Editing a minibinder against a Bacillus phosphopantetheinyl transferase

The target is a 4'-phosphopantetheinyl transferase superfamily protein from the Bacillus cereus group.

Target sequence: MEIYGIGIDILETNSFSGNTNINHLISKILTTKEQMYIQQSNLAKHNFLVISFAFKEAASKAIGTGIFNKKINLQSIELTWENDFVKDIQILGNHNEYKFKLSMTHSSTFILASVIAYRTF

Starting binder sequence: FSASLYTEESKPKEIKVSLDEFLEKVAGQKVLLAKYFFDDDVDLIQVVVEEGDIITNYVYDARTGKLLITSLRRRR

A model of the two together, with the target as the first chain:
């Protein structure tokens, strides 16, 4: 096993609270599959968004944009949600050998997401 | 809110780093996250700590206690 990179992102929990254009942000940040999942989630939309954004930013840092020689946008990074937790990450449109380990912590004031990118031999 | 250590695997793995070494690494720092990853691919301990406005992410090989990778950033 070889670790390729790690990334963290930390955001205020209220980063998307009270946003009157939250549906626009959903369409801009989330993939179609993630948008389908949010409809059955127990999380408020702003909490779903802040967690998703944090993981996508952490993933972007862990994989580094230089490796793909292309700009990685947030909709290229797809999160697998289960039971209102992020379980996995997939980079859409590119074949890659990297796997991910994810972690998250939060308080009343912040959310921290961490992504470890690694590969097996 | 508090940091906690938890597993994502079906079976626990012994941490081979001595307790004193592990406690030294986190002493005097606010631990935001501690995570044990164990499956067929990995055997890792992650610790994320905050000192002032610096957040540091440490990833150790859980078998040997060797630091494999680290990163840091300012909170803002």
């Amino acid at each position: 096993m070889e670790i390729y990179g790690i990334g963290i992102d930390i955001l205020e929990t209220n980063s998307f609270s009270g946003n009157t254009n939250i549906n626009h942000l959903i369409s801009k940040i989330l993939t179609t599959k993630e948008q389908m999942y949010i409809q059955q989630s127990n999380l408020a939309k702003h909490n779903f968004l802040v967690i998703s954004f944090a993981f996508k930013e952490a993933a972007s840092k862990a994989i580094g944009t230089g490796i793909f020689n292309k700009k990685i946008n947030l909709q290229s990074i797809e999160l697998t949600w289960e039971n209102d937790f992020v379980k996995d990450i997939q980079i859409l449109g590119n074949h890659n050998e990297y796997k991910f380990k994810l972690s998250m912590t939060h308080s009343s004031t912040f959310i921290l997401a961490s992504v470890i990118a690694y590969r097996t031999f | 809110f508090s940091a906690s250590l938890y597993t994502e695997e079906s079976k626990p793995k012994e941490i081979k780093v001595s307790l004193d070494e592990f406690l030294e690494k986190v002493a005097g720092q606010k631990v935001l996250l501690a995570k044990y990853f164990f499956d067929d691919d990995v055997d890792l301990i992650q610790v994320v700590v905050e000192e002032g406005d610096i957040i540091t992410n440490y990833v150790y090989d859980a078998r040997t206690g060797k630091l494999l990778i680290t990163s840091l950033r300012r909170r803002r």

All structures and effects on binding described here are computed predictions, and none has been measured.

Round 1 makes Lys35→Tyr and Asn57→Trp in the binder's third and fifth strands. Versus the parent sequence, the variant is predicted to be the weaker binder and is dropped. Tyr35 rests on target Ser103, while Trp57 keeps asparagine's contacts with target Ile6 and Ile8 but loses its hydrogen bond to Ser114. Binder Leu32 also loses a backbone hydrogen bond to target Thr105, suggesting that the added bulk shifts the sheet.

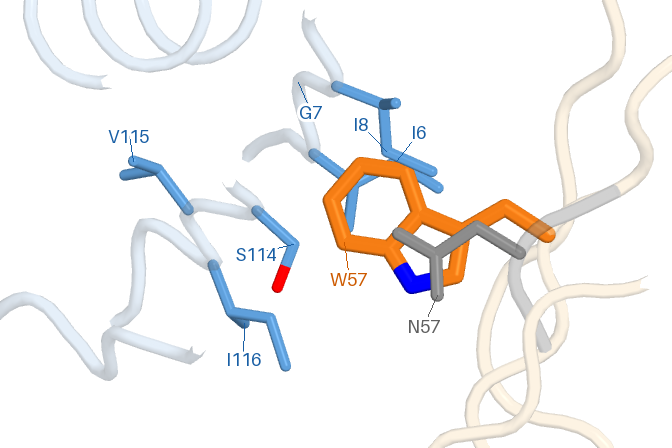
Asn57→Trp, with the old side chain gray, the new one orange, and target residues including Ile6, Ile8 and Ser114 blue. Throughout, dashed lines are the polar contacts of just the one model drawn; the text follows the consensus of the predictions, so the two can differ.

Round 2 makes Asp39→Met in the third strand. Against the target, the variant is modelled to perform worse than the parent sequence, which stands. Methionine lies against target Met1, Lys101 and Tyr118 but cannot reproduce aspartate's salt bridge to Lys101. Nearby, binder Asp41 loses hold of target Lys99 and Tyr118. Nonpolar contact seems a poor substitute for charge pairing here.

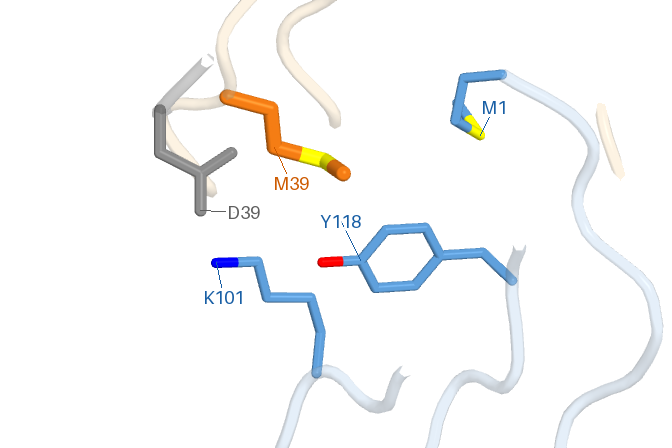
Asp39→Met beside target Met1, Lys101 and Tyr118.

Round 3 combines Phe37→Tyr in the third strand with Leu72→Tyr in the sixth. With these edits, recognition of the target is expected to improve, and both are carried forward. Tyr37 stays against target Lys101 and Ile116 and takes over from binder Gln46 as hydrogen-bond partner of target Ser103. Tyr72 has no consistent contact at this stage, but the gain cannot be assigned to either edit alone.

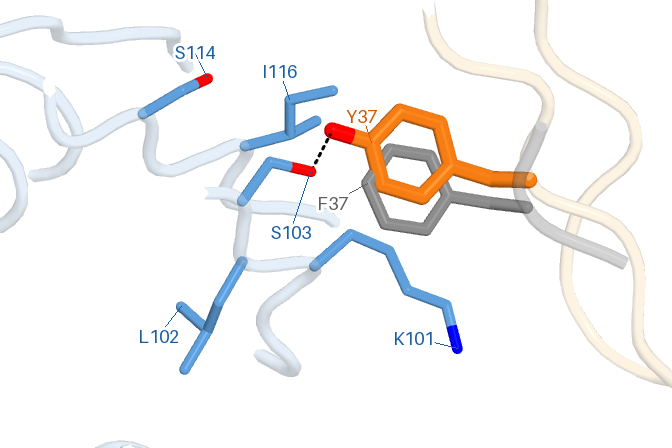
Phe37→Tyr with target Lys101, Ser103 and Ile116.

Round 4 makes Val42→Ile, Asn57→Trp and Val59→Phe across the fourth and fifth strands. Due to these edits, the predicted interaction is severely undermined, and they are discarded. The original residues meet target Met1, Ile6, Lys101, Ile116 and Tyr118. Their larger replacements may overcrowd this surface, but the variant cannot be placed reliably enough to tell.

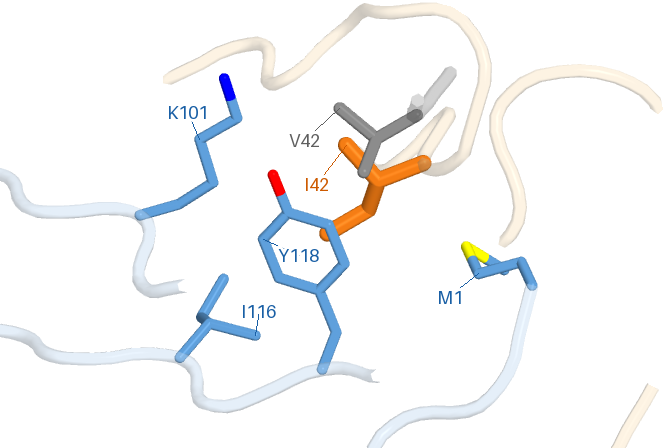
Val42→Ile with target Met1, Lys101 and Tyr118.

Round 5 makes Phe1→Met at the binder's amino terminus. This form is predicted to perform far better than the parent sequence and replaces it. Phenylalanine has no settled contact, whereas methionine reaches target Phe16 and Phe53. The adjoining loop engages too: binder Ala3 meets target Phe53, binder Ser4 hydrogen-bonds to target Asp9, and binder Leu5 pairs backbone to backbone with target Ile10. The flexible side chain apparently helps the whole segment dock, outweighing some contacts lost elsewhere.

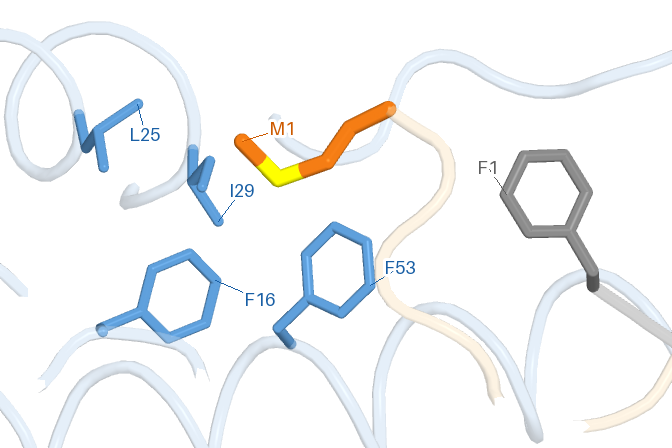
Phe1→Met near target Phe16 and Phe53, with the old binder laid onto the new pose.

Round 6 makes Asp41→Glu in a binder loop. Versus the parent sequence, the variant is predicted to be an equally good binder, and aspartate stays. Glutamate preserves the salt bridge to target Lys99 and the packing against Tyr118 and Thr120, adding a hydrogen bond to Tyr118. Either length of acidic side chain seems to serve.

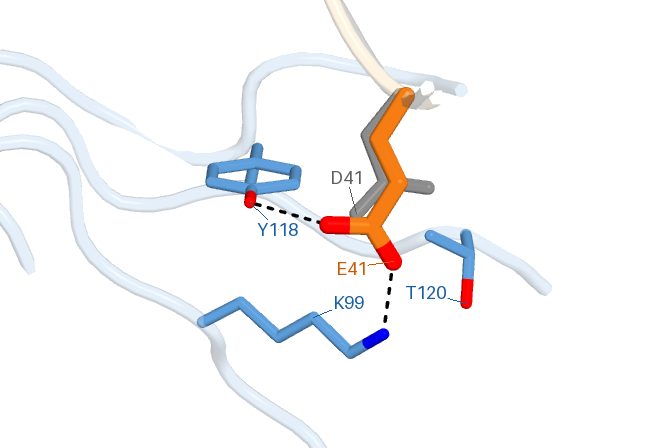
Asp41→Glu among target Lys99, Tyr118 and Thr120.

Round 7 makes Leu5→Val and Tyr6→Leu near the amino terminus, with Leu44→Gln in the fourth strand. The variant's computed performance is far worse, and it is set aside. Val5 retains the backbone bond to target Ile10 but no longer reaches Leu11 or Glu12, although binder Leu6 spreads onto target Ile8 and Asp9. Gln44 gives up target Ile116 and hydrogen-bonds to Tyr118. Lost packing at binder position 5 or 44 is a plausible cause.

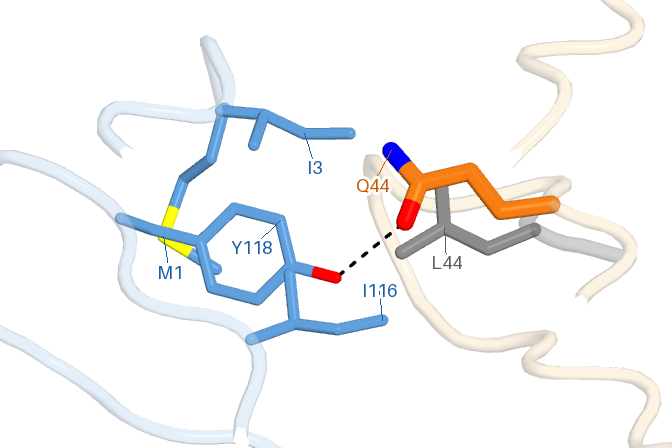
Leu44→Gln with target Ile3, Ile116 and Tyr118.

Round 8 pairs Ala3→Thr in the terminal loop with Ile69→Val in the sixth strand. Should these edits be made, recognition is expected to continue essentially unaltered, so neither is kept. Where alanine rests on target Phe53, threonine only grazes it and Leu11. Either residue at binder position 69 merely brushes target Ile6, so little seems at stake there.

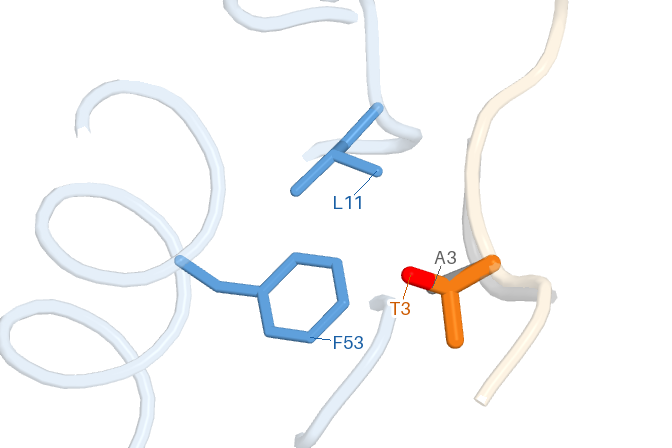
Ala3→Thr near target Leu11 and Phe53.

Round 9 makes Ala3→Pro, with Glu8→Pro and Lys13→Leu in the first and second strands. Due to these edits, the modelled interaction is reinforced, and all three enter the parent sequence. Pro3 contacts target Leu11 as well as Phe53, and its ring may steady the loop. Binder positions 8 and 13 make little or no contact before or after. Elsewhere, binder Leu68 and Tyr72 gain target Ile6 and Lys61 respectively, while binder Met1 leaves target Phe53. The edits' individual contributions remain unresolved.

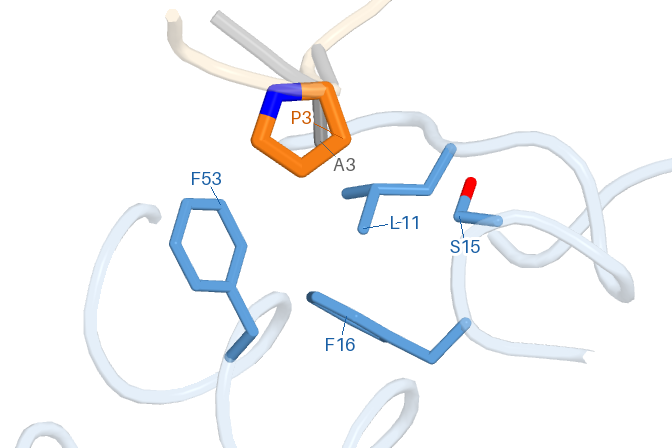
Ala3→Pro with target Leu11, Phe16 and Phe53.

Round 10 makes Tyr58→Phe and Thr70→Gln in the fifth and sixth strands. This form is predicted to perform on a par with the parent sequence and is not adopted. Neither ring at position 58 steadily engages the target, and Gln70 loosens threonine's contact with target Ile6, apparently at little cost.

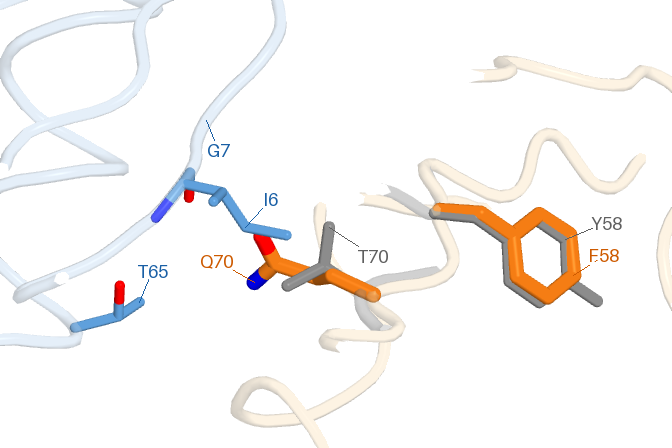
Thr70→Gln and Tyr58→Phe with target Ile6, Gly7 and Thr65.

Round 11 makes Leu32→Tyr and Leu68→Phe in the third and sixth strands. Versus the parent sequence, the variant is expected to bind about equally well, and the leucines remain. Tyr32 extends beyond target Leu112 to Ile10 and Phe110, while Phe68 keeps target Ile3 but loses Ile6. The gains and losses may cancel.

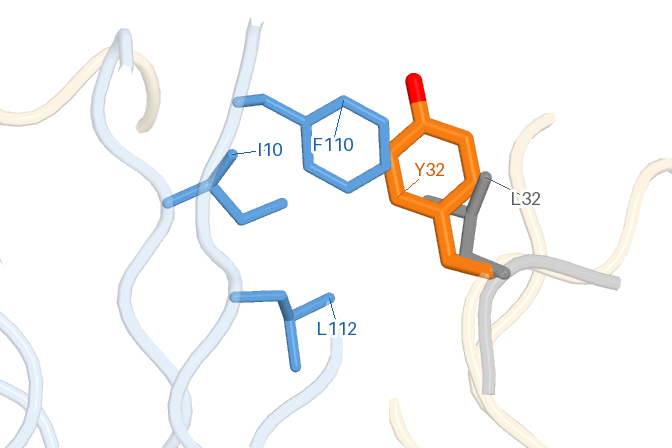
Leu32→Tyr beside target Ile10, Phe110 and Leu112.

Round 12 makes Asp39→Glu, Asp41→Ile and Val42→Gly around the loop joining the third and fourth strands. Against the target, the variant is computed to perform worse and is dropped. Glu39 still pairs with target Lys101, but Ile41 forfeits the salt bridge to target Lys99, and Gly42 abandons valine's contacts with target Met1, Lys101 and Tyr118. Binder Asp40 and Ile41 take up contacts in that patch, seemingly without making up the loss.

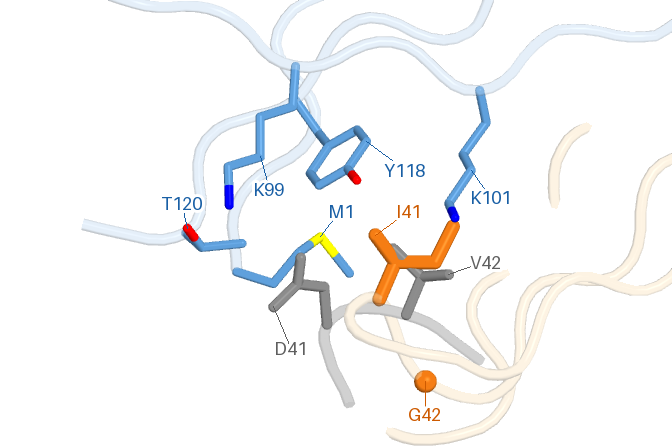
Asp41→Ile and Val42→Gly with target Met1, Lys99, Lys101 and Tyr118.

Round 13 combines Leu5→Ile, Asn57→Ile and Leu68→Val. Should these edits be made, predicted recognition deteriorates sharply, so the parent sequence stands. Like valine earlier, Ile5 holds target Ile10 but loses Leu11 and Glu12, hinting that branching next to the backbone fits poorly here. In the sheet, Ile57 adds target Ile6, while binder Val68 and Leu44 both lose target Ile3, so the cause may be shared.

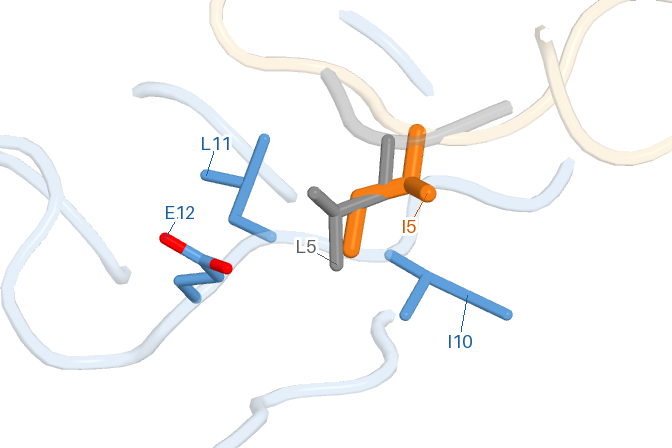
Leu5→Ile along target Ile10, Leu11 and Glu12.

Round 14 makes Lys35→Pro and Tyr37→Met in the third strand. The modelled interaction is largely undisturbed, and neither edit is retained. Pro35 settles against target Ser103, which lysine only skims. Met37 covers target Lys101 and Ile116 without tyrosine's hydrogen bond to Ser103, suggesting that this bond is dispensable when the packing is preserved.

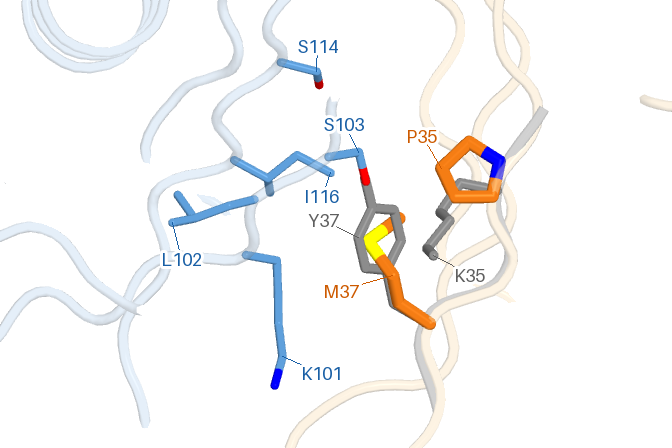
Tyr37→Met and Lys35→Pro with target Lys101, Ser103 and Ile116.

Round 15 combines Asp39→Ser, Val59→Leu and Leu68→Arg across the sheet. This form is predicted to perform far worse than the parent sequence and is discarded. No dependable placement emerges, so new contacts cannot explain the result. Serine lacks the charge that pairs with target Lys101, leucine may crowd valine's site on target Ile6 and Ile116, and arginine brings charge toward nonpolar target Ile3 and Ile6.

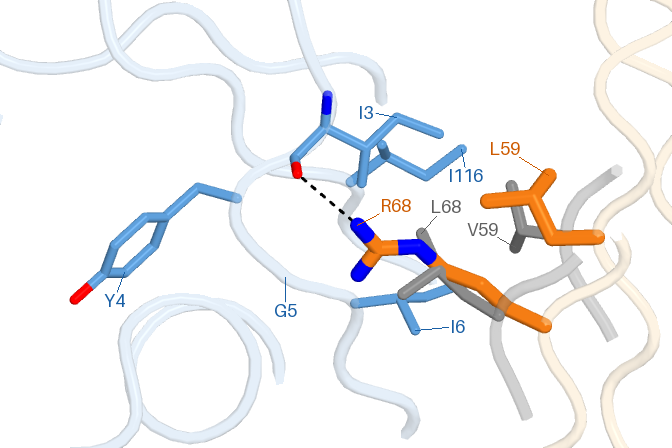
Val59→Leu and Leu68→Arg with target Ile3, Ile6 and Ile116.

Round 16 makes Ser4→Val, Asp39→Gln and Leu44→Trp. Versus the parent sequence, the variant is predicted to be much the weaker binder and is not kept. Val4 cannot supply serine's hydrogen bond to target Asp9, and Gln39 trades the salt bridge with target Lys101 for a backbone hydrogen bond. Trp44 spreads onto target Lys101 and Tyr118, while binder Asp41 loses target Lys99, Tyr118 and Thr120. Broader packing again seems not to repay lost polar pairing.

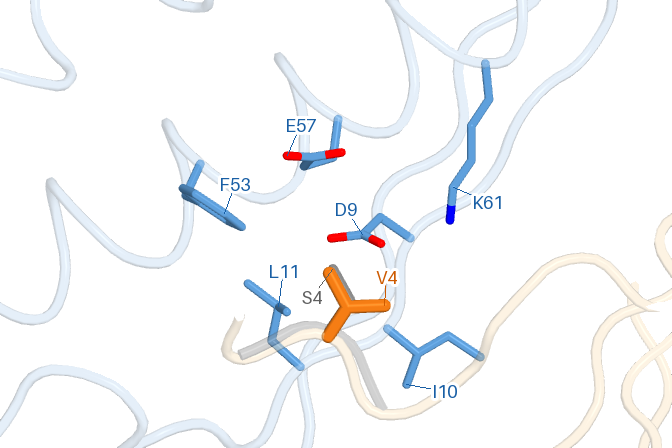
Ser4→Val with target Asp9, Leu11 and Phe53.

The best design overall is that of round 9, carrying Phe1→Met, Ala3→Pro, Glu8→Pro, Lys13→Leu, Phe37→Tyr and Leu72→Tyr. Its interface is modelled with confidence, and it is predicted to bind far better than the starting design.

Final sequence: MSPSLYTPESKPLEIKVSLDEFLEKVAGQKVLLAKYYFDDDVDLIQVVVEEGDIITNYVYDARTGKLLITSYRRRR

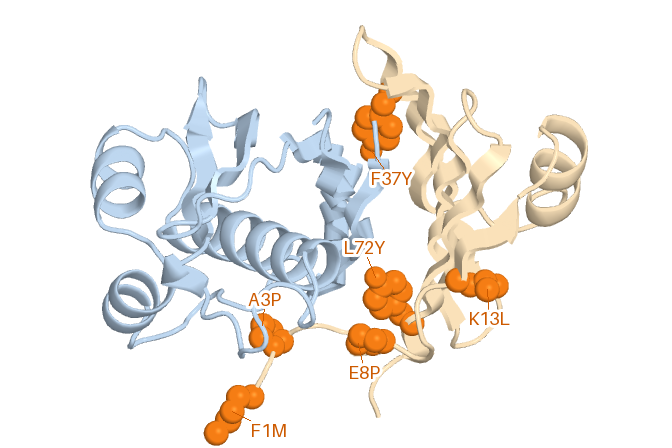
The final complex, with the target pale blue, the binder pale orange and side chains that differ from the start as orange spheres.

The predictions favor a binder whose amino-terminal segment lies along target Asp9 to Glu12. Binder Pro3 covers target Leu11 and Phe53, Ser4 offers a hydroxyl to target Asp9, and Leu5 combines backbone pairing with nonpolar reach. Methionine at position 1 brings the large gain as this segment docks, although it is not itself a steady contact in the final complex.

Across the sheet, they favor moderately sized nonpolar side chains at binder positions 42, 44, 59 and 68, facing target Met1, Ile3, Ile6 and Ile116. Position 37 appears to need packing against target Lys101 and Ile116, which tyrosine or methionine supplies. Binder Tyr72 ends up against target Ile8 and Lys61, hydrogen-bonded to the Ile8 backbone. At the edge, acidic residues at binder positions 39 and 41 complement target Lys101 and Lys99.

The clearest thing to avoid is removing the charge at position 39. The predictions also disfavor valine or isoleucine at position 5, added bulk at 57 or 59, glutamine or tryptophan at 44, and replacing the acid at 41 while stripping the side chain from 42, though each of these cautions rests on edits made in combination.